# Mutating a minibinder against Leptospira KdsC

The target is 3-deoxy-D-manno-octulosonate 8-phosphate phosphatase KdsC from Leptospira.

Target sequence: MKKLLKRIFRIRFRNEDILKNLKLVIIDIDGVLTDGKLYYNESGEFFKIFDVKDGLGIKLLHQEATVAFLSGNPSEIIATRARALGIEHCYIGIENKKESLLSLMYQLKVSKDEVAYIGDDLNDLSVKQLVKLFVCPSDAHLLVKNKSDLILKSAGGNGAVREFADLVLEAKGKFHDYANGIAKSNV

Starting binder sequence: SFTPEELARQEEAAIDLLDQVFEGKLSPEEFASRIKGFARKAQRGALHVFRNLDEEAYRIVAKRLGYI

The predicted pose of the binder on its target:
């Protein structure tokens, strides 16, 4: 029991100041916003499945920090999802995630201390040294989990991004405001 | 406002008090009183534990600390 209490307590206690100060959140897509399955036919990938809870989480988070999608997958489905969520910074077909992230950080004038990255597999580890908080879903690759600063309880494509968004919004003192605003607007 | 040493003591104390709540040795109301002067990161750490493990205790503590 006490080991479990300590682990859960420390998620918040040790990351509160980092979460509060985030200005940029980078989200990998396959295995993070999705469960990692790819749906192919002879013409290539033809659909992806996204969790609606992650979508609301991203919309709320984007009001408090810049959210960007960064994927090695060239699928236009990712760009379509980004547009539906109002995400301006969507980079697909990326061969070098480190270079792309550095360029975005320079463009937005954000420092390492203000950046979180959510990734699930080995190609995401190249950016770990560029970010303050490297985050992964519960079903990320074992080596990624071992190197992560924060392991989420939720799996990729099953609320992981929503869970992280809630943590950030709570640390910024905004979670209660959005719950009240949504209720008042009857949206 | 709190030194690193004070925060380390608050972390240890908060975890020990949480253990007492889940052992039935301390009420959620009494817990809230004991951490009222702690840093907000310690209070939010404790609330995160209650949110995950005991929703009724979460509501009591969060209300007494002014989070809801």
């Amino acid at each position: 029991m006490k080991k479990l209490l300590k682990r859960i307590f420390r998620i918040r206690f040790r990351n509160e100041d980092i979460l509060k100060n985030l200005k940029l959140v980078i989200i990998d897509i396959d295995g993070v916003l999705t469960d990692g399955k790819l749906y192919y036919n002879e013409s290539g990938e033809f659909f992806k499945i996204f969790d609606v809870k992650d979508g609301l989480g991203i919309k709320l988070l984007h009001q408090e920090a810049t959210v960007a999608f960064l994927s090695g997958n060239p699928s236009e489905i990712i760009a379509t999802r980004a547009r539906a969520l109002g995400i301006e910074h969507c980079y697909i077909g990326i061969e070098n995630k480190k270079e792309s992230l550095l360029s975005l950080m320079y463009q937005l004038k954000v420092s390492k201390d203000e950046v979180a990255y959510i990734g699930d597999d080995l190609n995401d580890l190249s950016v770990k040294q560029l970010v303050k908080l490297f985050v992964c879903p519960s079903d990320a690759h074992l080596l990624v989990k071992n190197k992560s600063d924060l392991i989420l309880k939720s799996a990729g494509g099953n609320g992981a991004v929503r869970e992280f968004a809630d943590l950030v919004l709570e640390a910024k003192g905004k979670f209660h405001d959005y719950a009240n605003g949504i209720a008042k607007s009857n949206v | 406002s709190f030194t690193p040493e004070e925060l380390a003591r608050q972390e240890e104390a908060a975890i020990d008090l949480l253990d007492q709540v889940f052992e039935g040795k301390l009420s959620p109301e009494e817990f809230a009183s004991r951490i009222k002067g702690f840093a907000r990161k310690a209070q939010r750490g404790a609330l995160h534990v209650f949110r995950n493990l005991d929703e009724e205790a979460y509501r009591i503590v969060a209300k007494r600390l002014g989070y809801i």

Every structure and binding outcome here is a computer prediction rather than a measurement.

## Alanine 42 to arginine, asparagine 52 to glutamine

Problem: True or false: these mutations in the binder's third helix weaken predicted binding.

Solution: True, greatly, so the starting design remains the template. Its Ala42 rests against target Phe13, while its Asn52 touches target Ile8 and hydrogen-bonds to Lys153. The candidate cannot be placed reliably, and neither mutation can be blamed alone.

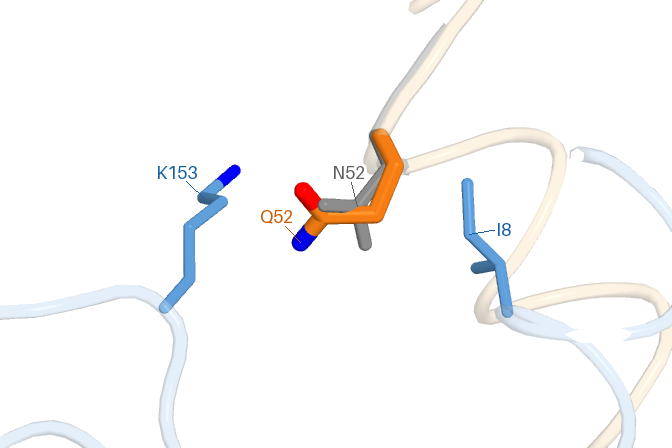
Asparagine 52 to glutamine, overlaid on the earlier pose near Ile8 and Lys153, with the old side chain gray, the new orange and target residues blue. These views use one predicted model apiece and draw its polar contacts as dashes; the description keeps to bonds found in a majority of the models.

## Lysine 41 to leucine, alanine 42 to glutamate

Problem: Characterise the predicted binding outcome of this pair.

Solution: Severely impaired predicted binding, with no dependable pose. Binder Lys41 lies against target Phe13 and Glu16 and forms a salt bridge with Asp17. Leucine cannot form that bridge, and glutamate brings negative charge near this acidic patch; either may contribute.

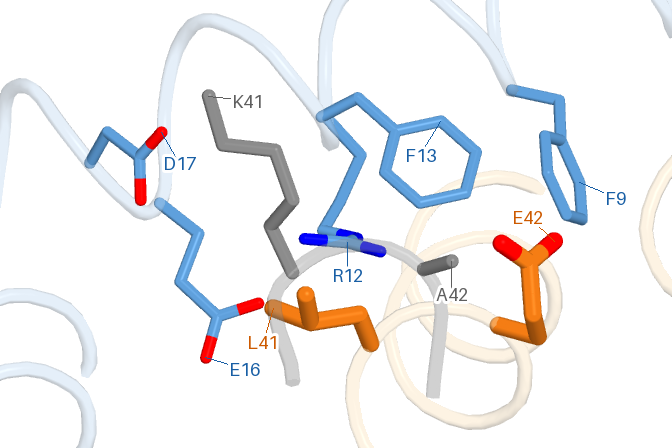
Lysine 41 to leucine and alanine 42 to glutamate, near target Phe13, Glu16 and Asp17.

## Arginine 44 to histidine

Problem: Assess whether this candidate is likely to gain or lose predicted affinity.

Solution: Likely to gain, and it becomes the template. In the third helix, binder Arg44 pairs with target Glu16 and hydrogen-bonds to the Glu170 backbone, but sits near the like-charged Arg12. Histidine touches and hydrogen-bonds to both Arg12 and Glu16. Being mostly neutral, it probably relieves the repulsion.

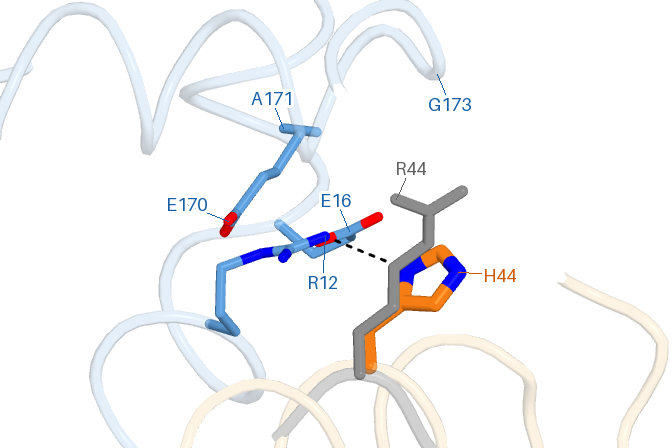
Arginine 44 to histidine, near target Arg12, Glu16 and Glu170.

## Lysine 41 to tyrosine

Problem: Is tyrosine here predicted to make the binder bind better?

Solution: No, predicted binding is far worse, and the pose becomes uncertain. A rigid, uncharged ring may be a poor substitute for lysine's flexible reach across target Phe13 toward the acidic Glu16 and Asp17.

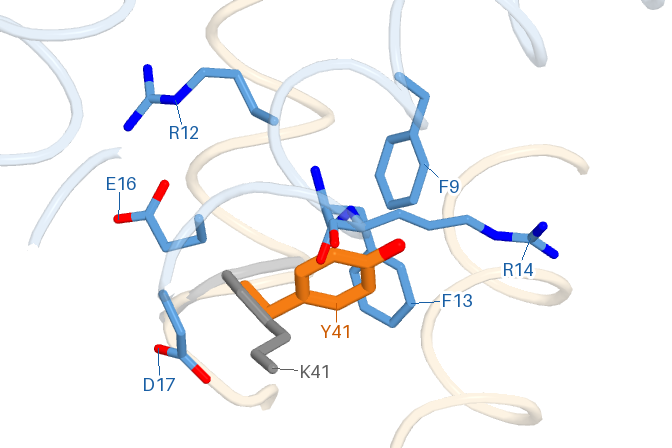
Lysine 41 to tyrosine, overlaid on the earlier pose near target Phe13, Glu16 and Asp17.

## Alanine 46 to glutamine

Problem: True or false: this mutation is predicted to make a weaker binder.

Solution: True, it is predicted to be much weaker. Binder Ala46, in the third helix, only grazes target Phe9. Glutamine may need more room than exists there, though no credible pose emerges to show this.

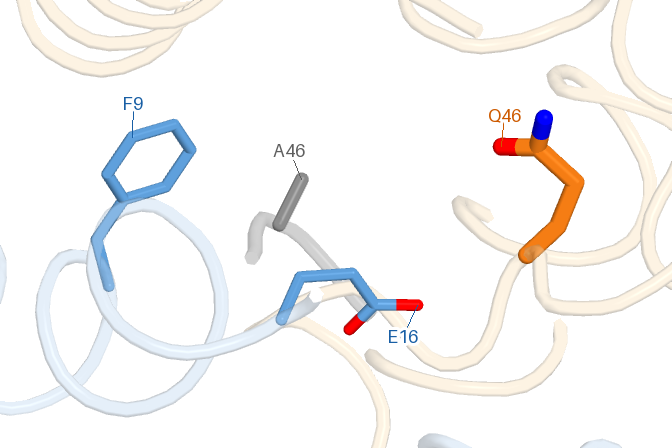
Alanine 46 to glutamine, overlaid on the earlier pose near target Phe9.

## Histidine 48 to tyrosine

Problem: Characterise the modelled binding outcome of this third-helix mutation.

Solution: Improved predicted binding, so Tyr48 joins His44 in the template. Tyrosine keeps histidine's contacts with target Ile8, Ile11 and Arg12 and also reaches Leu167, probably filling this largely hydrophobic site better. Elsewhere, binder Ile68 gains contact with target Ala179, while salt bridges to target Arg14 and Glu170 disappear.

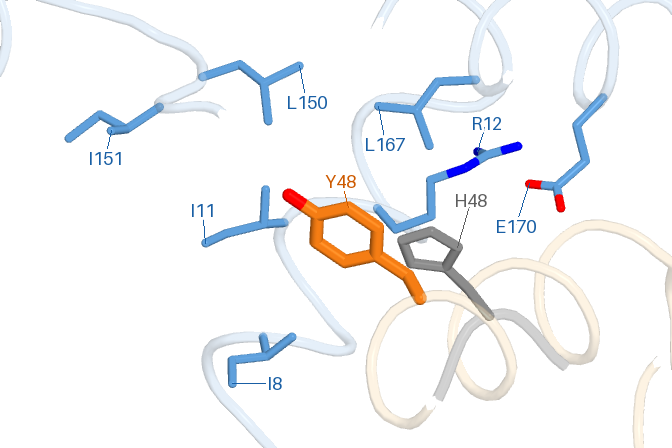
Histidine 48 to tyrosine, among target Ile8, Ile11, Arg12 and Leu167.

## Glutamate 11 to methionine, histidine 44 to phenylalanine

Problem: Assess whether this pair is likely to raise or lower predicted affinity.

Solution: Likely to lower it. In the binder's first helix, Met11 still touches target Phe9 but loses glutamate's Phe13 contact and Arg10 salt bridge. Binder Phe44 keeps histidine's packing but cannot hydrogen-bond to target Arg12 or Glu16. Either polar loss could matter.

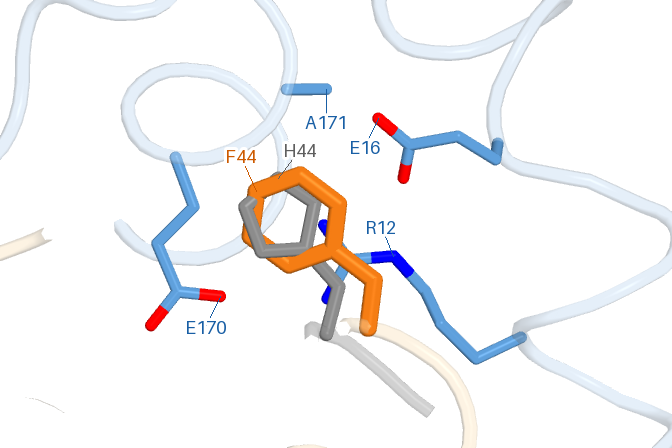
Histidine 44 to phenylalanine, near target Arg12, Glu16 and Glu170.

## Aspartate 19 to glutamate

Problem: Does this first-helix mutation improve computed binding?

Solution: No, predicted binding stays about the same, and the template keeps aspartate. Both acids lie against target Lys2, so the extra length seems unimportant. Binder Ile68 leaves target Ala179 without evident cost.

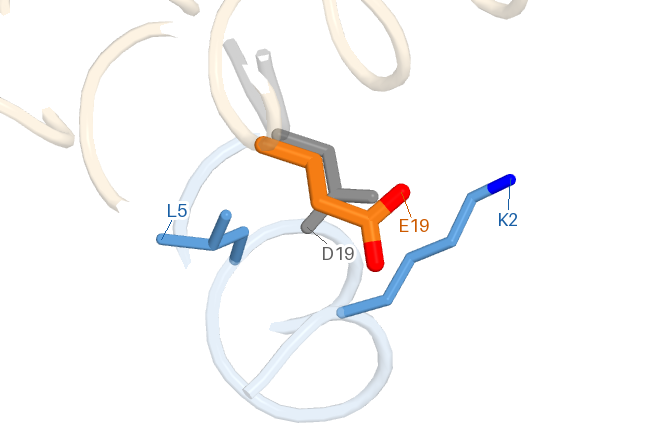
Aspartate 19 to glutamate, near target Lys2 and Leu5.

## Aspartate 16 to glutamate, leucine 18 to glutamate

Problem: True or false: these first-helix mutations weaken modelled binding.

Solution: True, predicted binding collapses, leaving no trustworthy pose. In the template, Asp16 forms a salt bridge with target Lys2, and Leu18 contacts target Phe9. Burying a charge at 18 is a plausible cause, but the pair leaves this unresolved.

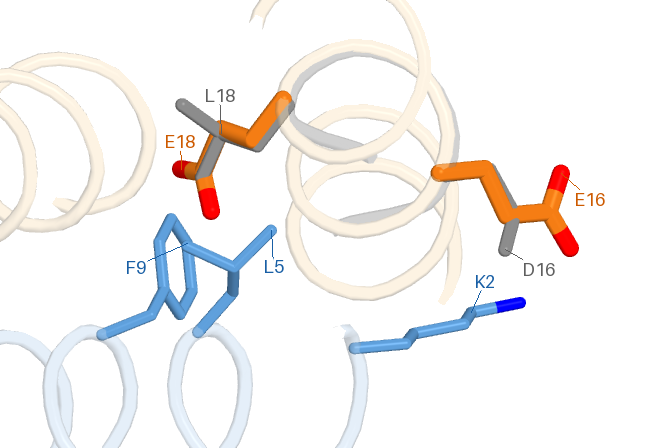
Aspartate 16 and leucine 18 to glutamate, overlaid on the earlier pose near target Lys2 and Phe9.

## Histidine 44 to arginine

Problem: Characterise the computed binding outcome of restoring this arginine.

Solution: Strongly impaired predicted binding. Arginine regains its salt bridge with target Glu16, but gives up histidine's hydrogen bond to Arg12 and contact with Glu170. Its charge now lies near target Arg12 and Lys20, suggesting that repulsion outweighs the bridge.

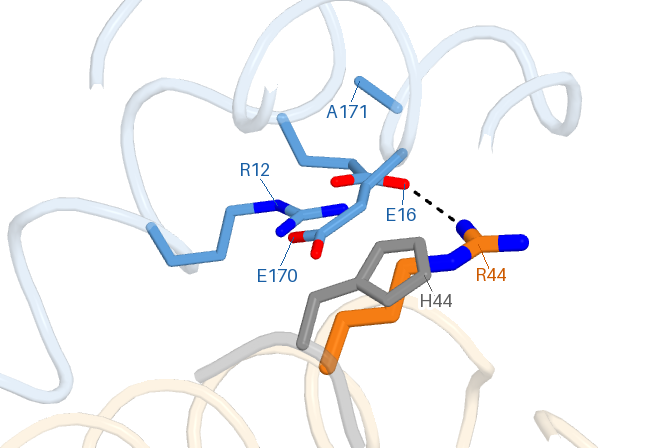
Histidine 44 to arginine, near target Arg12, Glu16 and Glu170.

## Leucine 18 to methionine

Problem: Assess whether this candidate is likely to gain or lose predicted affinity.

Solution: Likely to lose. Both side chains touch target Phe9, so local contacts do not explain the drop. Farther away, binder Ile68 loses target Phe175 and Ala179, perhaps reflecting a shifted fit.

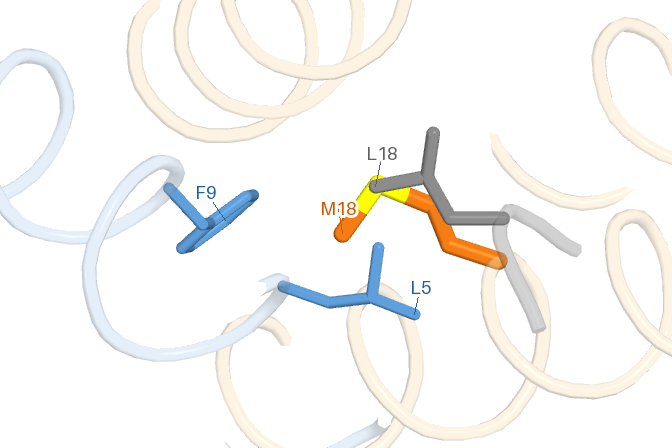
Leucine 18 to methionine, near target Leu5 and Phe9.

## Lysine 41 to leucine

Problem: Does this mutation alone improve modelled binding?

Solution: No, predicted binding is worse. Leucine still touches target Phe13 and Glu16, but binder His44 leaves target Glu170, and binder Ile68 leaves Phe175 and Ala179. Although this template's Lys41 makes no salt bridge, its charge probably suits the acidic neighbourhood.

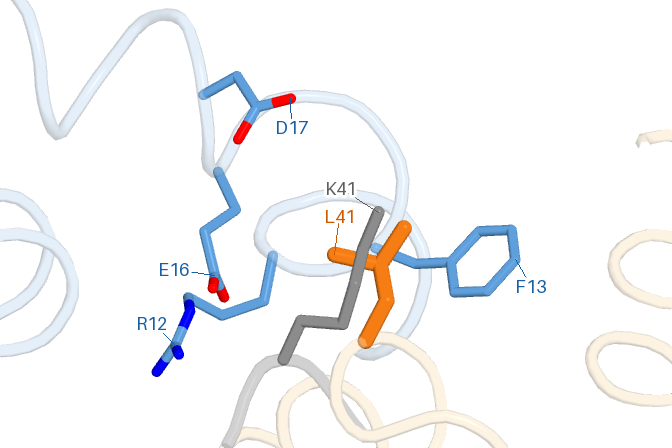
Lysine 41 to leucine, near target Phe13, Glu16 and Asp17.

## Lysine 41 to asparagine

Problem: True or false: asparagine here is predicted to make a weaker binder.

Solution: True, far weaker in the prediction. Asparagine keeps the contacts with target Phe13 and Glu16 and even hydrogen-bonds to the Phe13 backbone, yet binder His44 and Ile68 suffer the same losses as with leucine. That bond apparently cannot replace a long, positive side chain.

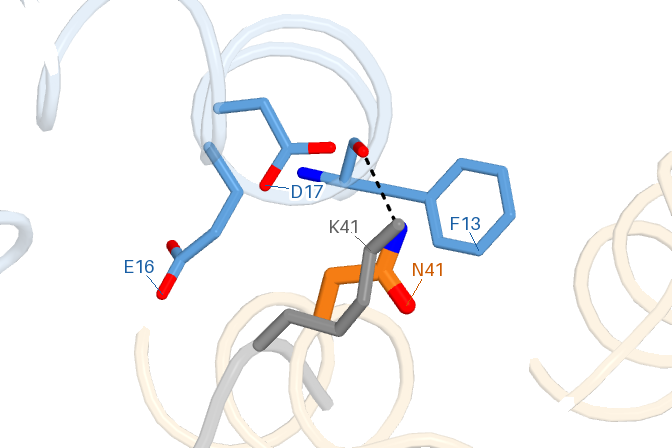
Lysine 41 to asparagine, near target Phe13, Glu16 and Asp17.

## Tyrosine 48 to tryptophan

Problem: Characterise the modelled binding outcome of this ring swap.

Solution: Greatly impaired predicted binding. Tryptophan keeps target Ile8, Arg12 and Leu167, but trades Ile11 for the acidic Glu163, Asp166 and Glu170. Binder His44 and Ile68 also lose packing. The larger ring seems to overflow the hydrophobic site.

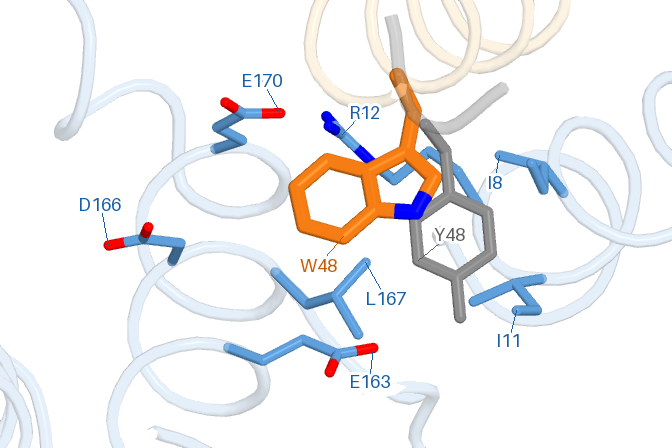
Tyrosine 48 to tryptophan, near target Ile11, Asp166, Leu167 and Glu170.

## Isoleucine 68 to arginine

Problem: Assess whether this mutation in the binder's terminal loop is likely to raise or lower predicted affinity.

Solution: Likely to lower it. Isoleucine rests on target Phe175 and Ala179, whereas arginine finds no lasting contact. This nonpolar patch presumably prefers a hydrophobic partner.

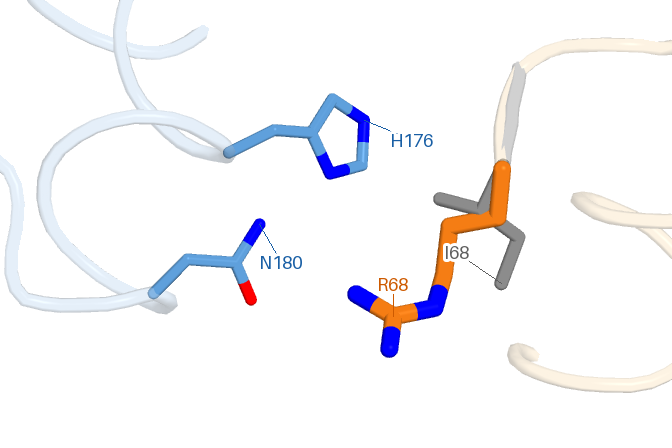
Isoleucine 68 to arginine, with the old binder overlaid on the new pose near target His176 and Asn180.

## Lysine 41 to arginine, alanine 42 to valine

Problem: Is this pair predicted to make the binder bind better?

Solution: Yes, predicted binding goes up, and both enter the template. Binder Arg41 keeps lysine's packing, adding a hydrogen bond to the target's Phe13 backbone and a salt bridge with Asp17. Binder Val42 sits against target Phe9, which alanine only brushes. This candidate alone cannot apportion the credit.

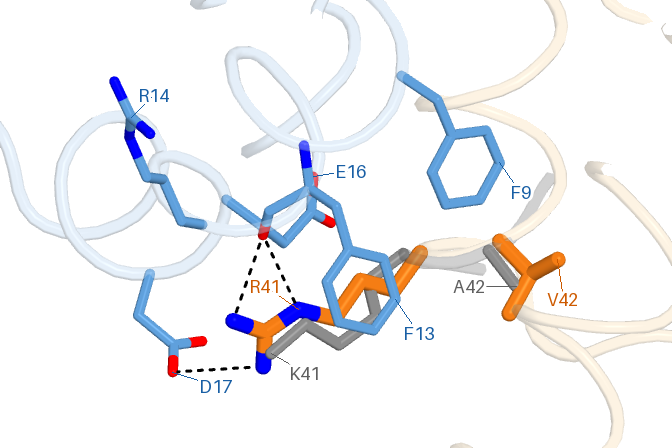
Lysine 41 to arginine and alanine 42 to valine, near target Phe9, Phe13 and Asp17.

## Aspartate 19 to asparagine, leucine 47 to isoleucine

Problem: True or false: this pair weakens computed binding.

Solution: True, predicted binding falls sharply. Binder Asn19 still touches target Lys2 but lacks a complementary charge. In the third helix, Ile47 loses leucine's faint contact with target Glu170, and binder Arg51 loses its salt bridge with target Asp166. Either mutation could be responsible.

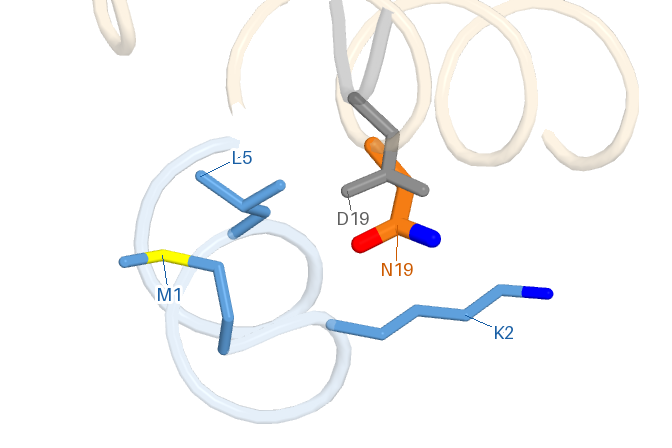
Aspartate 19 to asparagine, near target Lys2 and Leu5.

## Arginine 41 to lysine

Problem: Characterise the modelled binding outcome of this reversal.

Solution: Essentially unchanged predicted binding, and the template keeps arginine. Lysine retains the packing on target Phe13 and Glu16 without the backbone hydrogen bond or Asp17 salt bridge. Those bonds therefore seem dispensable, pointing to binder Val42 as the main source of the earlier pair's gain.

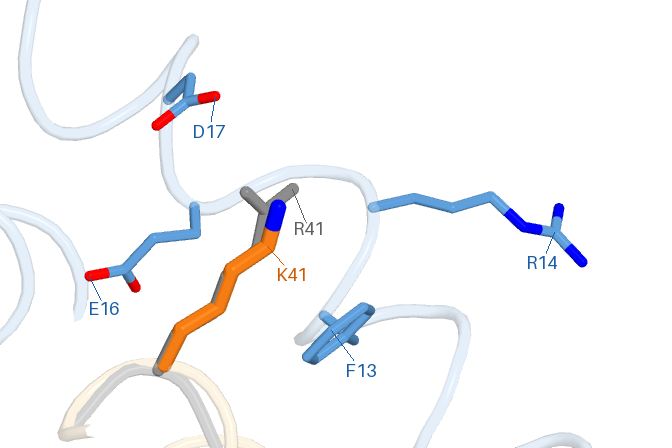
Arginine 41 to lysine, near target Phe13, Glu16 and Asp17.

## What this target wants from a binder

The best design carries lysine 41 to arginine, alanine 42 to valine, arginine 44 to histidine and histidine 48 to tyrosine. It is predicted to bind far better than the starting design, with a confidently modelled interface.

Final binder sequence: SFTPEELARQEEAAIDLLDQVFEGKLSPEEFASRIKGFARRVQHGALYVFRNLDEEAYRIVAKRLGYI

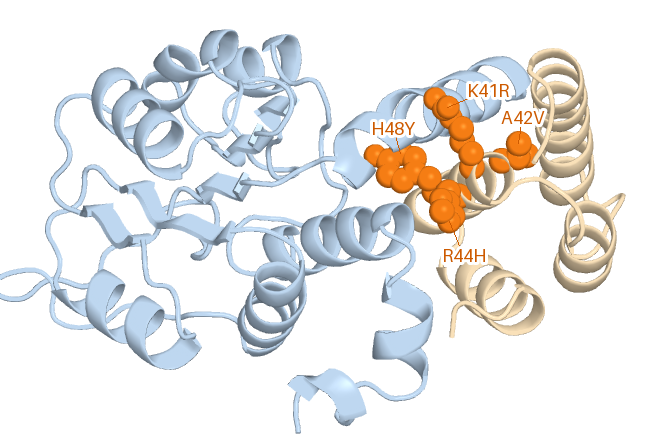
The final complex, with the target pale blue, the binder pale orange and the mutated side chains as orange spheres.

The predictions favor hydrophobic cover for target Leu5, Ile8 and Phe9, supplied by binder Ala14, Ile15, Phe22, Val42, Val49 and Leu53. Size appears to matter: leucine is preferred to methionine at 18, alanine to glutamine at 46, and tyrosine to histidine or tryptophan at 48. Binder Ile68 supplies a nonpolar partner for target Phe175 and Ala179.

Around this core, they favor a long, positive side chain at binder position 41, near target Glu16 and Asp17, and histidine at 44, hydrogen-bonding to target Arg12 and Glu16. Binder Glu11, Asp16 and Asp19 face target Arg10 and Lys2, and binder Arg51 pairs with target Asp166, though none is shown individually to be essential.

The predictions argue against uncharged residues at binder position 41 and arginine at 44 or 68. Charges at 18 or 42 are also suspect, although they appear only alongside other mutations.